# Mutations in a minibinder against a UPF0033 domain-containing protein

The target was a UPF0033 domain-containing protein from Rhodobacterales.

Target sequence: MDTDAYDPGIPPDLVIDTRGLLCPLPVLRARKALKALEPGAILEMSADDPAARIDVPHFCTEQGHVLLSLREDGADLVFRLRKGG

Starting binder sequence: SLKAAIEELEEDVEEVVEHMISILKHLIRYVRKNRDPGSLALARHILGDQKGMSALIEVIIREVPFKKKVVARVKKGLEELKELMEELERALQ

The two are predicted to dock like this:
């Protein structure tokens, strides 16, 4: 029996809704939300601009965060990120 | 206060410009390696978002009294963005 480092059943530490925002605004919101969190904390963010599929992973790479998951819920994209640091 | 709000907006605008430069450089490399129609269409979508945001930033720095040094840095960033967007357009062809 082995458990991955990330368990999707664990609730996120913070949830933000960036639907209705065009990139790069969802990433700006995520950056501001992450400032309030400690390293290791999990941010969940929703977006509905298709650009987020590239923008959010790029942001994670550039800023040293970990993209944990992306799921689609209809037209919505729901990302979970772990703050690096 | 109004002064504090303007200073916060200055920081946001500069961060947005820097992120836009970063994502455009990434996209140029991305589309050179990923020539499938879906990847190219997504890159064109992002380019459209970037053009709109650049136009909005130009309005903001014209209408909001940012510090002169900040206006100069943002204008320089906008010029770099224009060049990158032109490069991306060429890469998409």
């Amino acid at each position: 029996m082995d458990t991955d480092a990330y368990d999707p059943g664990i609730p996120p530490d913070l949830v933000i809704d960036t639907r209705g925002l065009l990139c790069p605004l969802p990433v700006l919101r995520a950056r501001k939300a992450l400032k309030a969190l400690e390293p290791g904390a999990i941010l969940e963010m929703s977006a509905d601009d298709p650009a987020a599929r590239i923008d959010v992973p790029h942001f994670c790479t550039e800023q040293g965060h970990v993209l944990l998951s992306l799921r689609e819920d209809g037209a919505d994209l729901v990302f979970r990120l772990r703050k690096g640091g | 206060s109004l002064k504090a709000a303007i200073e916060e907006l200055e920081e946001d605008v500069e961060e947005v410009v820097e992120h836009m430069i970063s994502i455009l450089k990434h996209l140029i490399r991305y589309v050179r390696k990923n020539r499938d129609p879906g990847s190219l269409a997504l890159a064109r979508h992002i380019l459209g978002d970037q053009k709109g945001m650049s136009a909005l930033i130009e309005v903001i720095i014209r209408e909001v009294p940012f510090k002169k040094k900040v206006v100069a840095r943002v204008k320089k960033g906008l010029e770099e963005l224009k060049e990158l967007m032109e490069e991306l357009e060429r890469a998409l062809q």

Every structure and binding outcome described here was predicted by computation rather than measured.

Trial 1. The H19N variant was compared with the starting design, and its predicted binding was worse. In the binder's first helix, H19 had rested against target P24, V27 and D55 and formed a hydrogen bond to D55. Asparagine kept the P24 contact but bonded to target R31 instead, and the salt bridge from binder E15 to target K35 disappeared. The small amide probably could not replace a ring that offered both a packing surface and a partner for the aspartate. Histidine was retained.

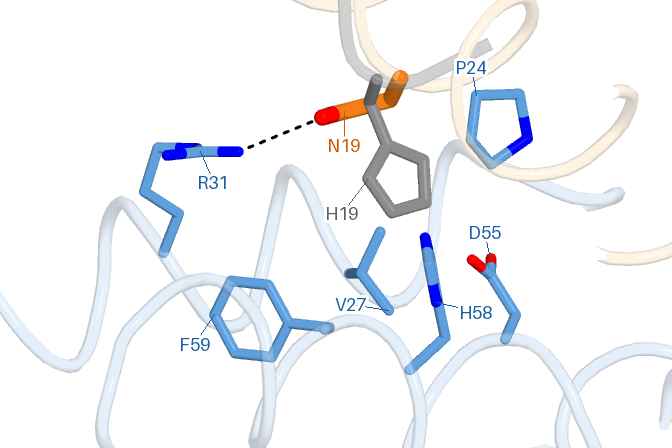
H19N, with the old side chain in gray, the new one in orange and target P24, V27, R31, D55, H58 and F59 in blue. In every panel, a dashed line is a polar contact in that particular model; a bond that most other predictions lack is treated as absent in the text.

Trial 2. When introduced into the second helix, D49M had essentially no effect on predicted binding. Binder D49 had lain close to the target's own D49, bringing like charges together. Methionine removed that pairing and reached target L22, but binder H19 lost contact with target P24, as did binder H45 with target P50. Gains and losses may have cancelled, and the mutation was not kept.

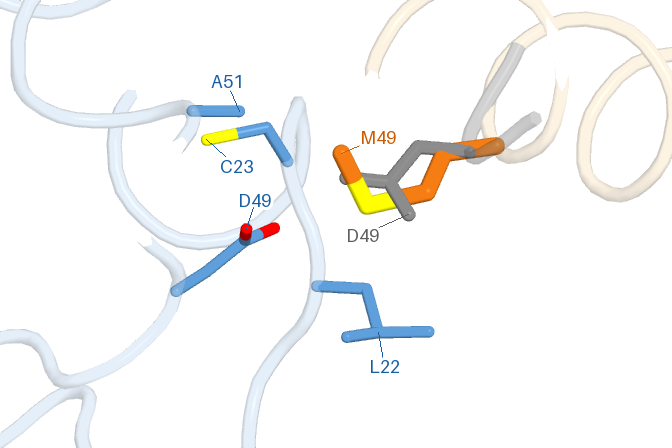
D49M beside target L22, C23, D49 and A51.

Trial 3. With V16M/I23N, both in the first helix, the binder was expected to bind less tightly. V16 had only grazed target P24 and L28, whereas methionine settled against P24 and L25. At position 23, packing against target H58 gave way to a hydrogen bond with target D55. An amide must shed water to enter an interface, and the new bond may not have repaid that cost, although this trial did not separate the mutations. Both were dropped.

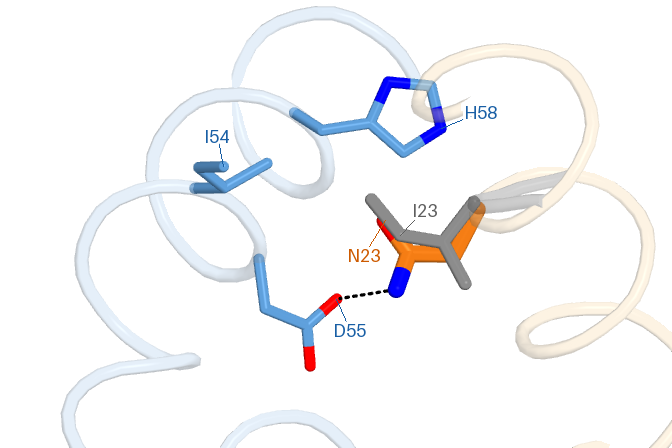
I23N with target I54, D55 and H58.

Trial 4. With I23Y, the modelled association with the target seemed to hold. Tyrosine preserved the isoleucine's contact with target H58, extended over I54 and D55, and hydrogen-bonded to the backbone of A51. Hydrogen bonds involving backbone atoms also appeared between binder S22 and target H58, and between binder Q50 and target C23. The site evidently had room for a ring, but the contacts did not explain why these additions brought no benefit. The starting design remained the best design so far.

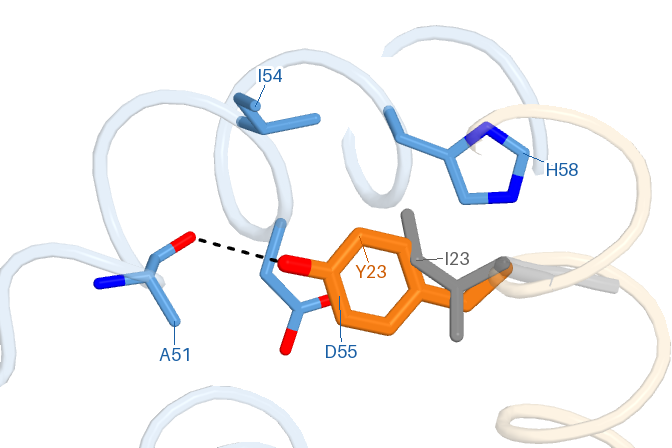
I23Y among target A51, I54, D55 and H58.

Trial 5. Set against the best design so far, the S22N variant was judged worse in predicted binding. Serine and asparagine at this first-helix position both hydrogen-bonded to target H58, while farther away binder E8 lost its salt bridge to target K32. The longer side chain may have needed a less favorable arrangement to make the same bond, but the local contacts offered no clear cause. Serine stayed.

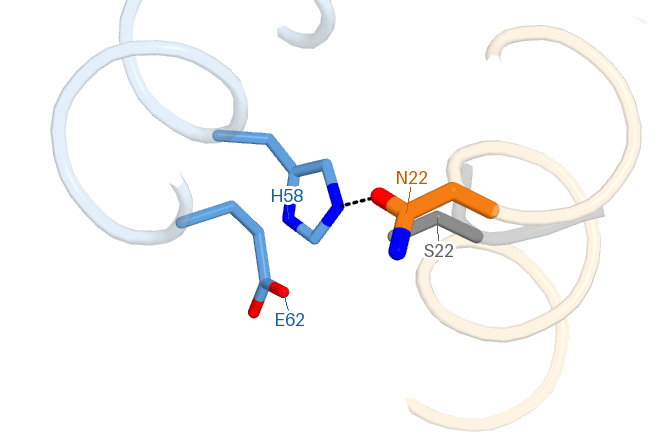
S22N near target H58 and E62.

Trial 6. When introduced into the second helix, I46T improved predicted binding. Isoleucine had touched target A51 and I54, and the smaller threonine kept only A51. Meanwhile, binder I23 gained contact with target I54, and binder L42 with target R53. Threonine is branched like isoleucine but shorter and more polar, and the change may have let its neighbors settle more favorably on this target helix. I46T was carried forward.

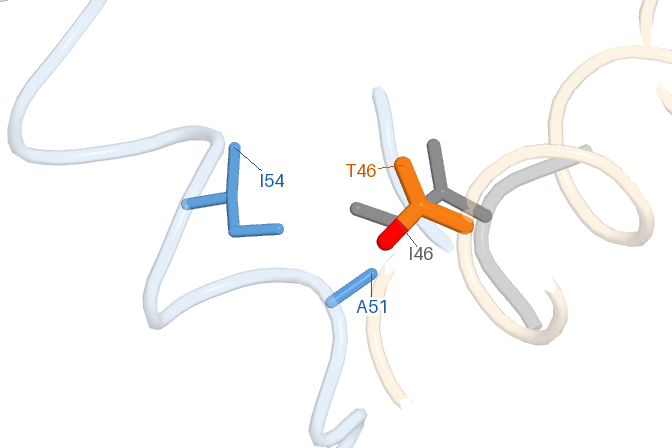
I46T beside target A51 and I54.

Trial 7. With I23N alone added to the new best design so far, the binder was expected to bind far less tightly. I23 had lain against target I54 and H58, whereas asparagine reached only H58 and made no compensating hydrogen bond. The likely penalty came from placing a polar amide where a hydrophobic side chain had covered a nonpolar part of the target. The mutation was rejected.

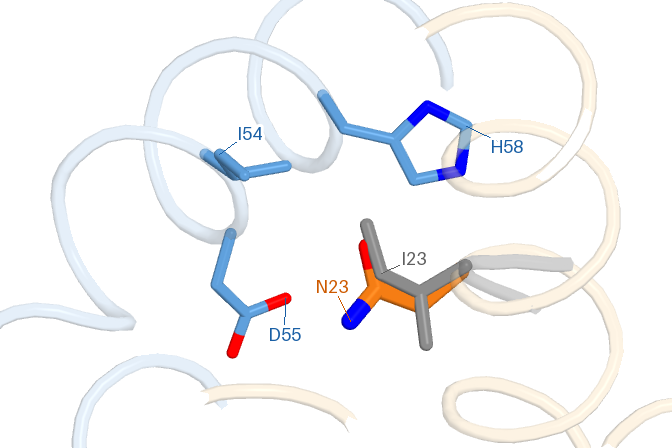
I23N alongside target I54, D55 and H58.

Trial 8. With H45F/D49G in the second helix, the modelled association seemed to deteriorate. H45 had hydrogen-bonded to target D49 and rested on P50 and A51. Phenylalanine, whose ring has no polar atoms, kept only P50. Glycine removed the binder's negative charge near target D49 but made no lasting contact. Elsewhere, binder V16 met target P24 and binder Q50 bonded to the backbone of target C23, while binder E8 parted from target K32. Either the lost histidine bond or glycine's low helix propensity could have been responsible, and neither mutation was kept.

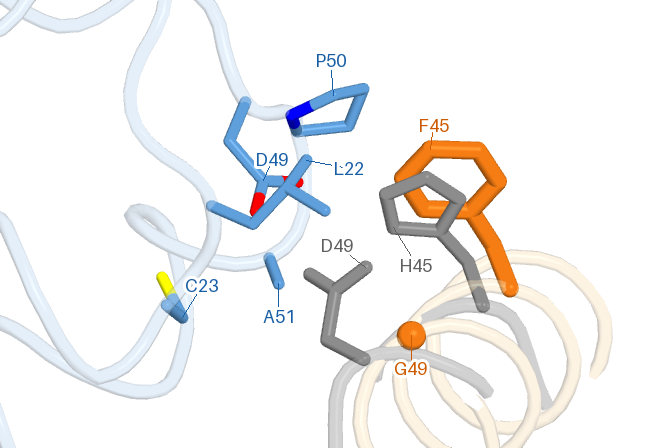
H45F/D49G with target L22, C23, D49, P50 and A51.

Trial 9. The D12Y variant was compared with the best design so far, and its predicted binding was about equivalent. In the first helix, D12 had touched target L28 and formed a salt bridge with K32. Tyrosine lay across target L25 and L28, and K32 lost its pairing with binder E8 as well. Binder I23 gained contact with target D55, and binder Q50 bonded to the backbone of target C23. These gains apparently offset the lost charge pairing, and aspartate was retained.

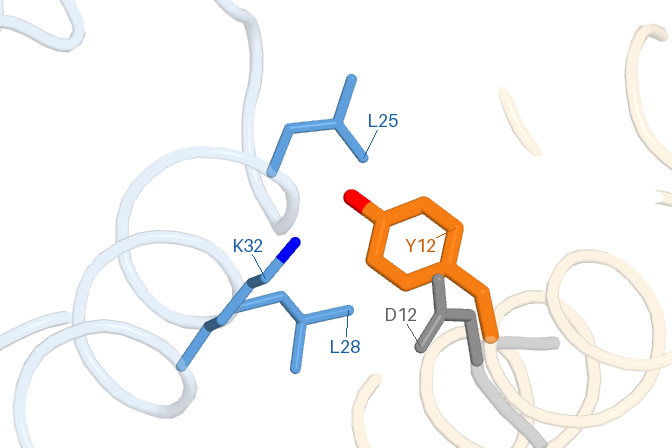
D12Y near target L25, L28 and K32.

Trial 10. When introduced together, V16N/H45V greatly impaired predicted binding. Binder V16 had been seated against target L28, but asparagine only brushed P24 and L25. Valine at position 45 gave up the histidine's hydrogen bond to target D49 and its packing on P50 and A51, scarcely reaching the target. The salt bridge from binder E8 to target K32 also went. Loosening both helices at once plausibly accounted for the large loss, though each mutation's share was unknown. The pair was discarded.

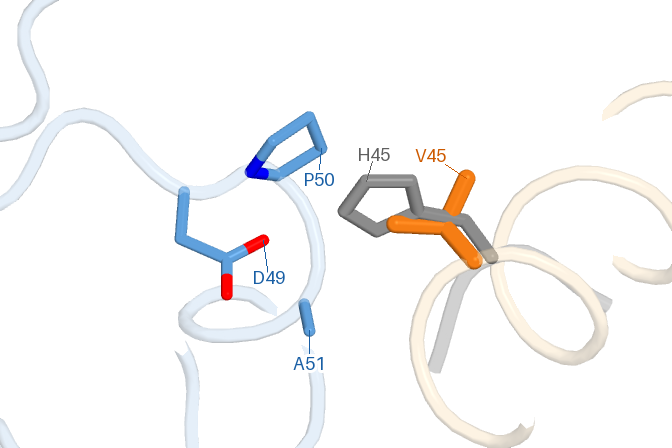
H45V beside target D49, P50 and A51.

Trial 11. With E15F in the first helix, the binder was expected to bind more tightly. Although E15 had paired with target K35 in the starting design, by this stage it only skimmed target L28, R31 and K35. Phenylalanine fitted against target V27, L28, R31 and F59. These residues offer aliphatic and aromatic surface, including the hydrocarbon stem of the arginine, which probably suited a nonpolar ring better than a carboxylate. E15F was carried forward with I46T.

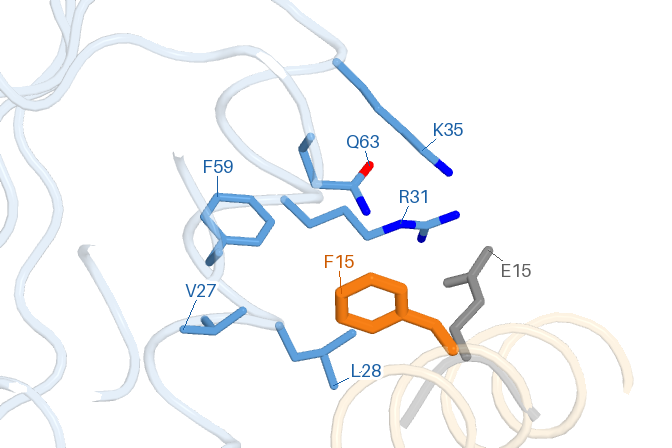
E15F among target V27, L28, R31, K35, F59 and Q63.

Trial 12. With I23L/Q50M, the modelled association seemed to improve. Leucine kept the isoleucine's contact with target H58 and exchanged I54 for D55. In the second helix, Q50 had made no persistent contact, and methionine only grazed target C23. Binder H26 gained packing against target I54 and binder D49 against target C23, while binder H19 stopped packing against target D55 but kept its hydrogen bond. Leucine's different branching may have redistributed the packing, but neither mutation was tested alone. Both joined the best design so far.

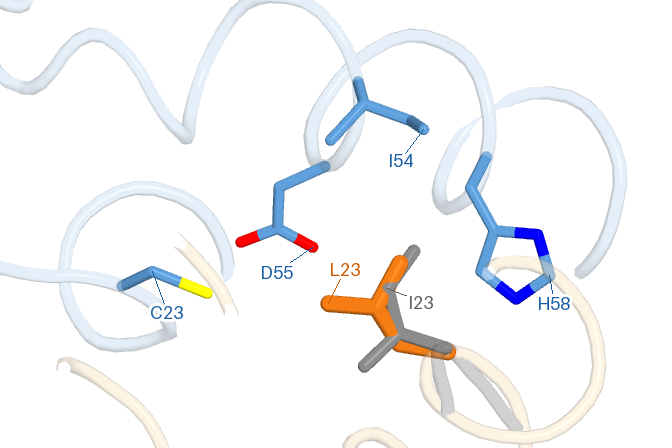
I23L with target C23, I54, D55 and H58.

Trial 13. The T46M variant was weighed against the best design so far and judged about equivalent in predicted binding. Methionine kept the threonine's contact with target A51 and reached I54. However, binder H26 lost contact with that same I54, and binder S22 lost a hydrogen bond to target E62. A long, flexible side chain thus seemed tolerable here, gaining contact at its neighbors' expense. Threonine stayed.

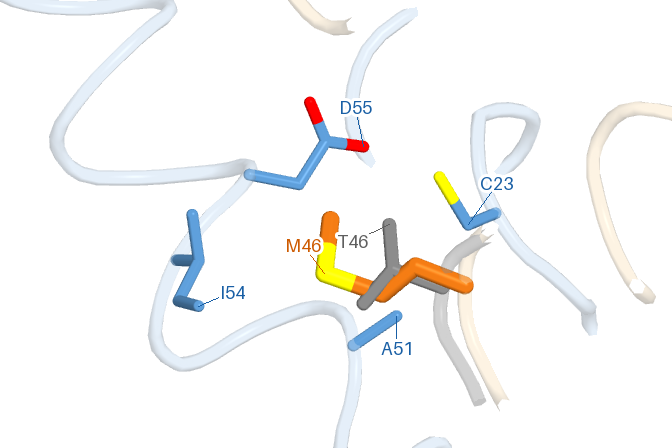
T46M near target C23, A51, I54 and D55.

Trial 14. When introduced into the binder, H19Y left predicted binding about the same. Histidine had touched target V27 and F59 and hydrogen-bonded to D55. Tyrosine preserved these interactions, added packing against target P24, D55 and H58, and bonded to the backbones of D55 and F59. Binder S22 gained packing against target E62, but binder F15, L23 and H26 drew away from target V27, D55 and I54, respectively. The larger polar ring appeared to fill the histidine's role while displacing other side chains, and it was not adopted.

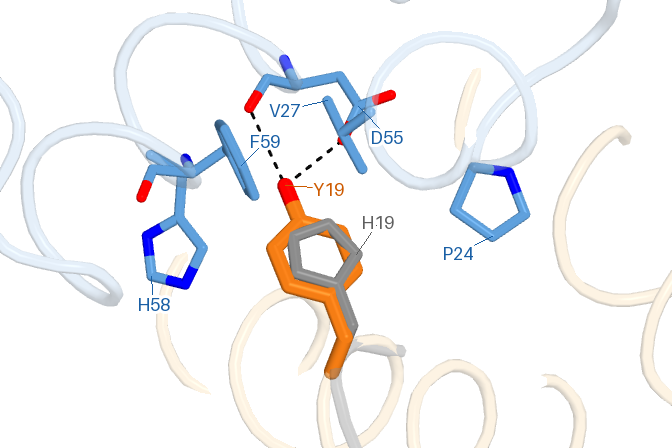
H19Y among target P24, V27, D55, H58 and F59.

Trial 15. With M20V/T46L, the binder was expected to bind less tightly. Valine in the first helix still touched target P24, as methionine had, and leucine added target I54 to the threonine's contact with A51. Contacts were lost between binder V16 and target P24, binder H26 and target I54, and binder D49 and target C23. Leucine may have been harder to accommodate at position 46 than flexible methionine, or valine may have supported the first helix less well. Neither was kept.

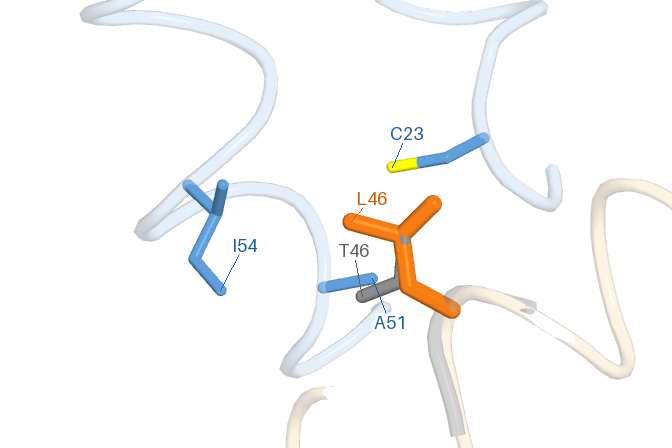
T46L beside target C23, A51 and I54.

Trial 16. With L27V in the first helix, the modelled association seemed to hold. Leucine had rested on target I54, which the shorter valine hardly reached. Binder M50 replaced binder D49 against target C23, and binder V16 and L42 lost contact with target P24 and P50, respectively. Close packing from position 27 appeared dispensable, perhaps because binder H26, Y30 and L42 still covered target I54. Leucine was retained.

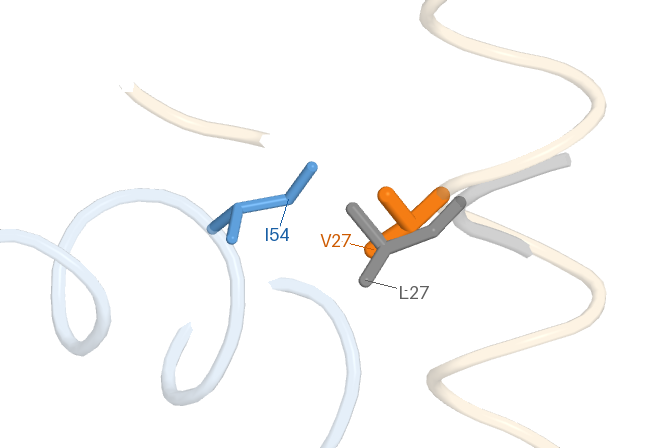
L27V next to target I54.

Trial 17. The D12T variant was compared with the best design so far, and its computed binding was about the same. Threonine maintained the aspartate's contact with target L28 but could not form its salt bridge to K32. Binder E8 also lost its bridge to that lysine, and binder V16 left target P24. As with D12Y, the result suggested that this charge pairing contributed little, as is common for salt bridges exposed to water. The mutation was not carried forward.

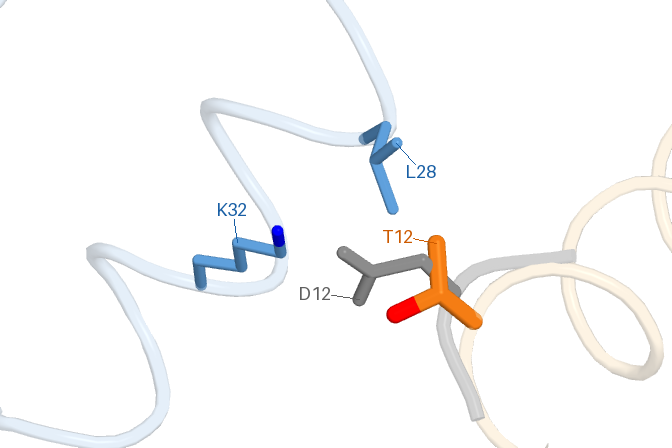
D12T with target L28 and K32.

Trial 18. When introduced together, H19L/D49E impaired predicted binding. Leucine kept the histidine's contact with target V27 but lost F59 and the hydrogen bond to D55. Glutamate kept the contact with target C23, bonded to its backbone and reached L22, yet remained near the like charge of target D49. Binder V16, S22 and H26 lost their interactions with target L28, E62 and I54, respectively. Losing the polar ring at position 19 was a plausible cause, consistent with H19N and H19Y, but D49E could also have contributed. Both were rejected.

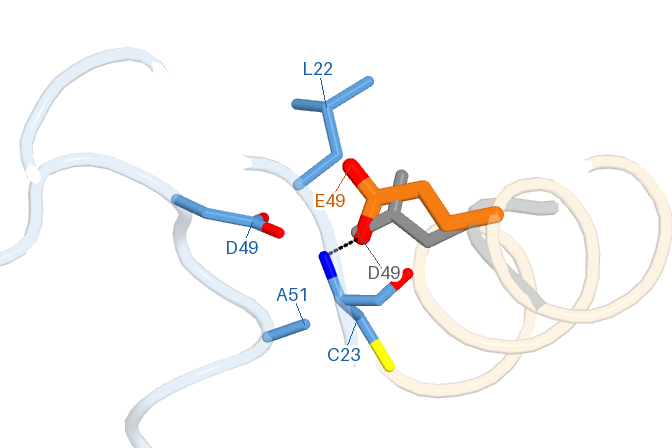
D49E beside target L22, C23, D49 and A51.

The best design overall was E15F/I23L/I46T/Q50M, from trial 12. It was predicted to bind far better than the starting design, and its interface was modelled with confidence.

Final binder sequence: SLKAAIEELEEDVEFVVEHMISLLKHLIRYVRKNRDPGSLALARHTLGDMKGMSALIEVIIREVPFKKKVVARVKKGLEELKELMEELERALQ

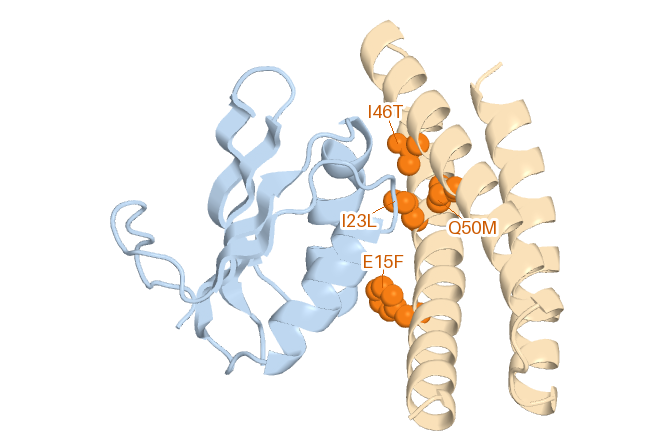
The whole final complex, with the target in pale blue, the binder in pale orange and the side chains of E15F/I23L/I46T/Q50M as orange spheres.

Taken together, the predictions favored a binder whose first helix covered the target's nonpolar surface while satisfying nearby polar groups. At binder position 15 they preferred phenylalanine to glutamate against target V27, L28, R31 and F59. At position 19 they favored a ring able to hydrogen-bond to target D55, with histidine and tyrosine about equal. Position 23, facing target I54, D55 and H58, called for a substantial hydrophobic surface. Isoleucine and tyrosine both served, and leucine came with an improvement when paired with Q50M. At position 22, serine was preferred to asparagine beside target H58.

In the second helix, the predictions favored threonine over isoleucine at position 46, against target A51, with methionine an equivalent alternative. They also supported keeping binder H45 against target D49, P50 and A51, although it was only ever replaced alongside another mutation. The salt bridges to target K32 and close packing from binder position 27 appeared dispensable, and removing the like charge at binder position 49 brought no gain by itself.

The clearest things to avoid, according to the predictions, were asparagine at binder position 23 and replacements for H19 or H45 that gave up their hydrogen bonds to the target's aspartates. Extra contacts from a larger side chain did not reliably improve predicted binding, particularly when neighboring residues lost contacts of their own.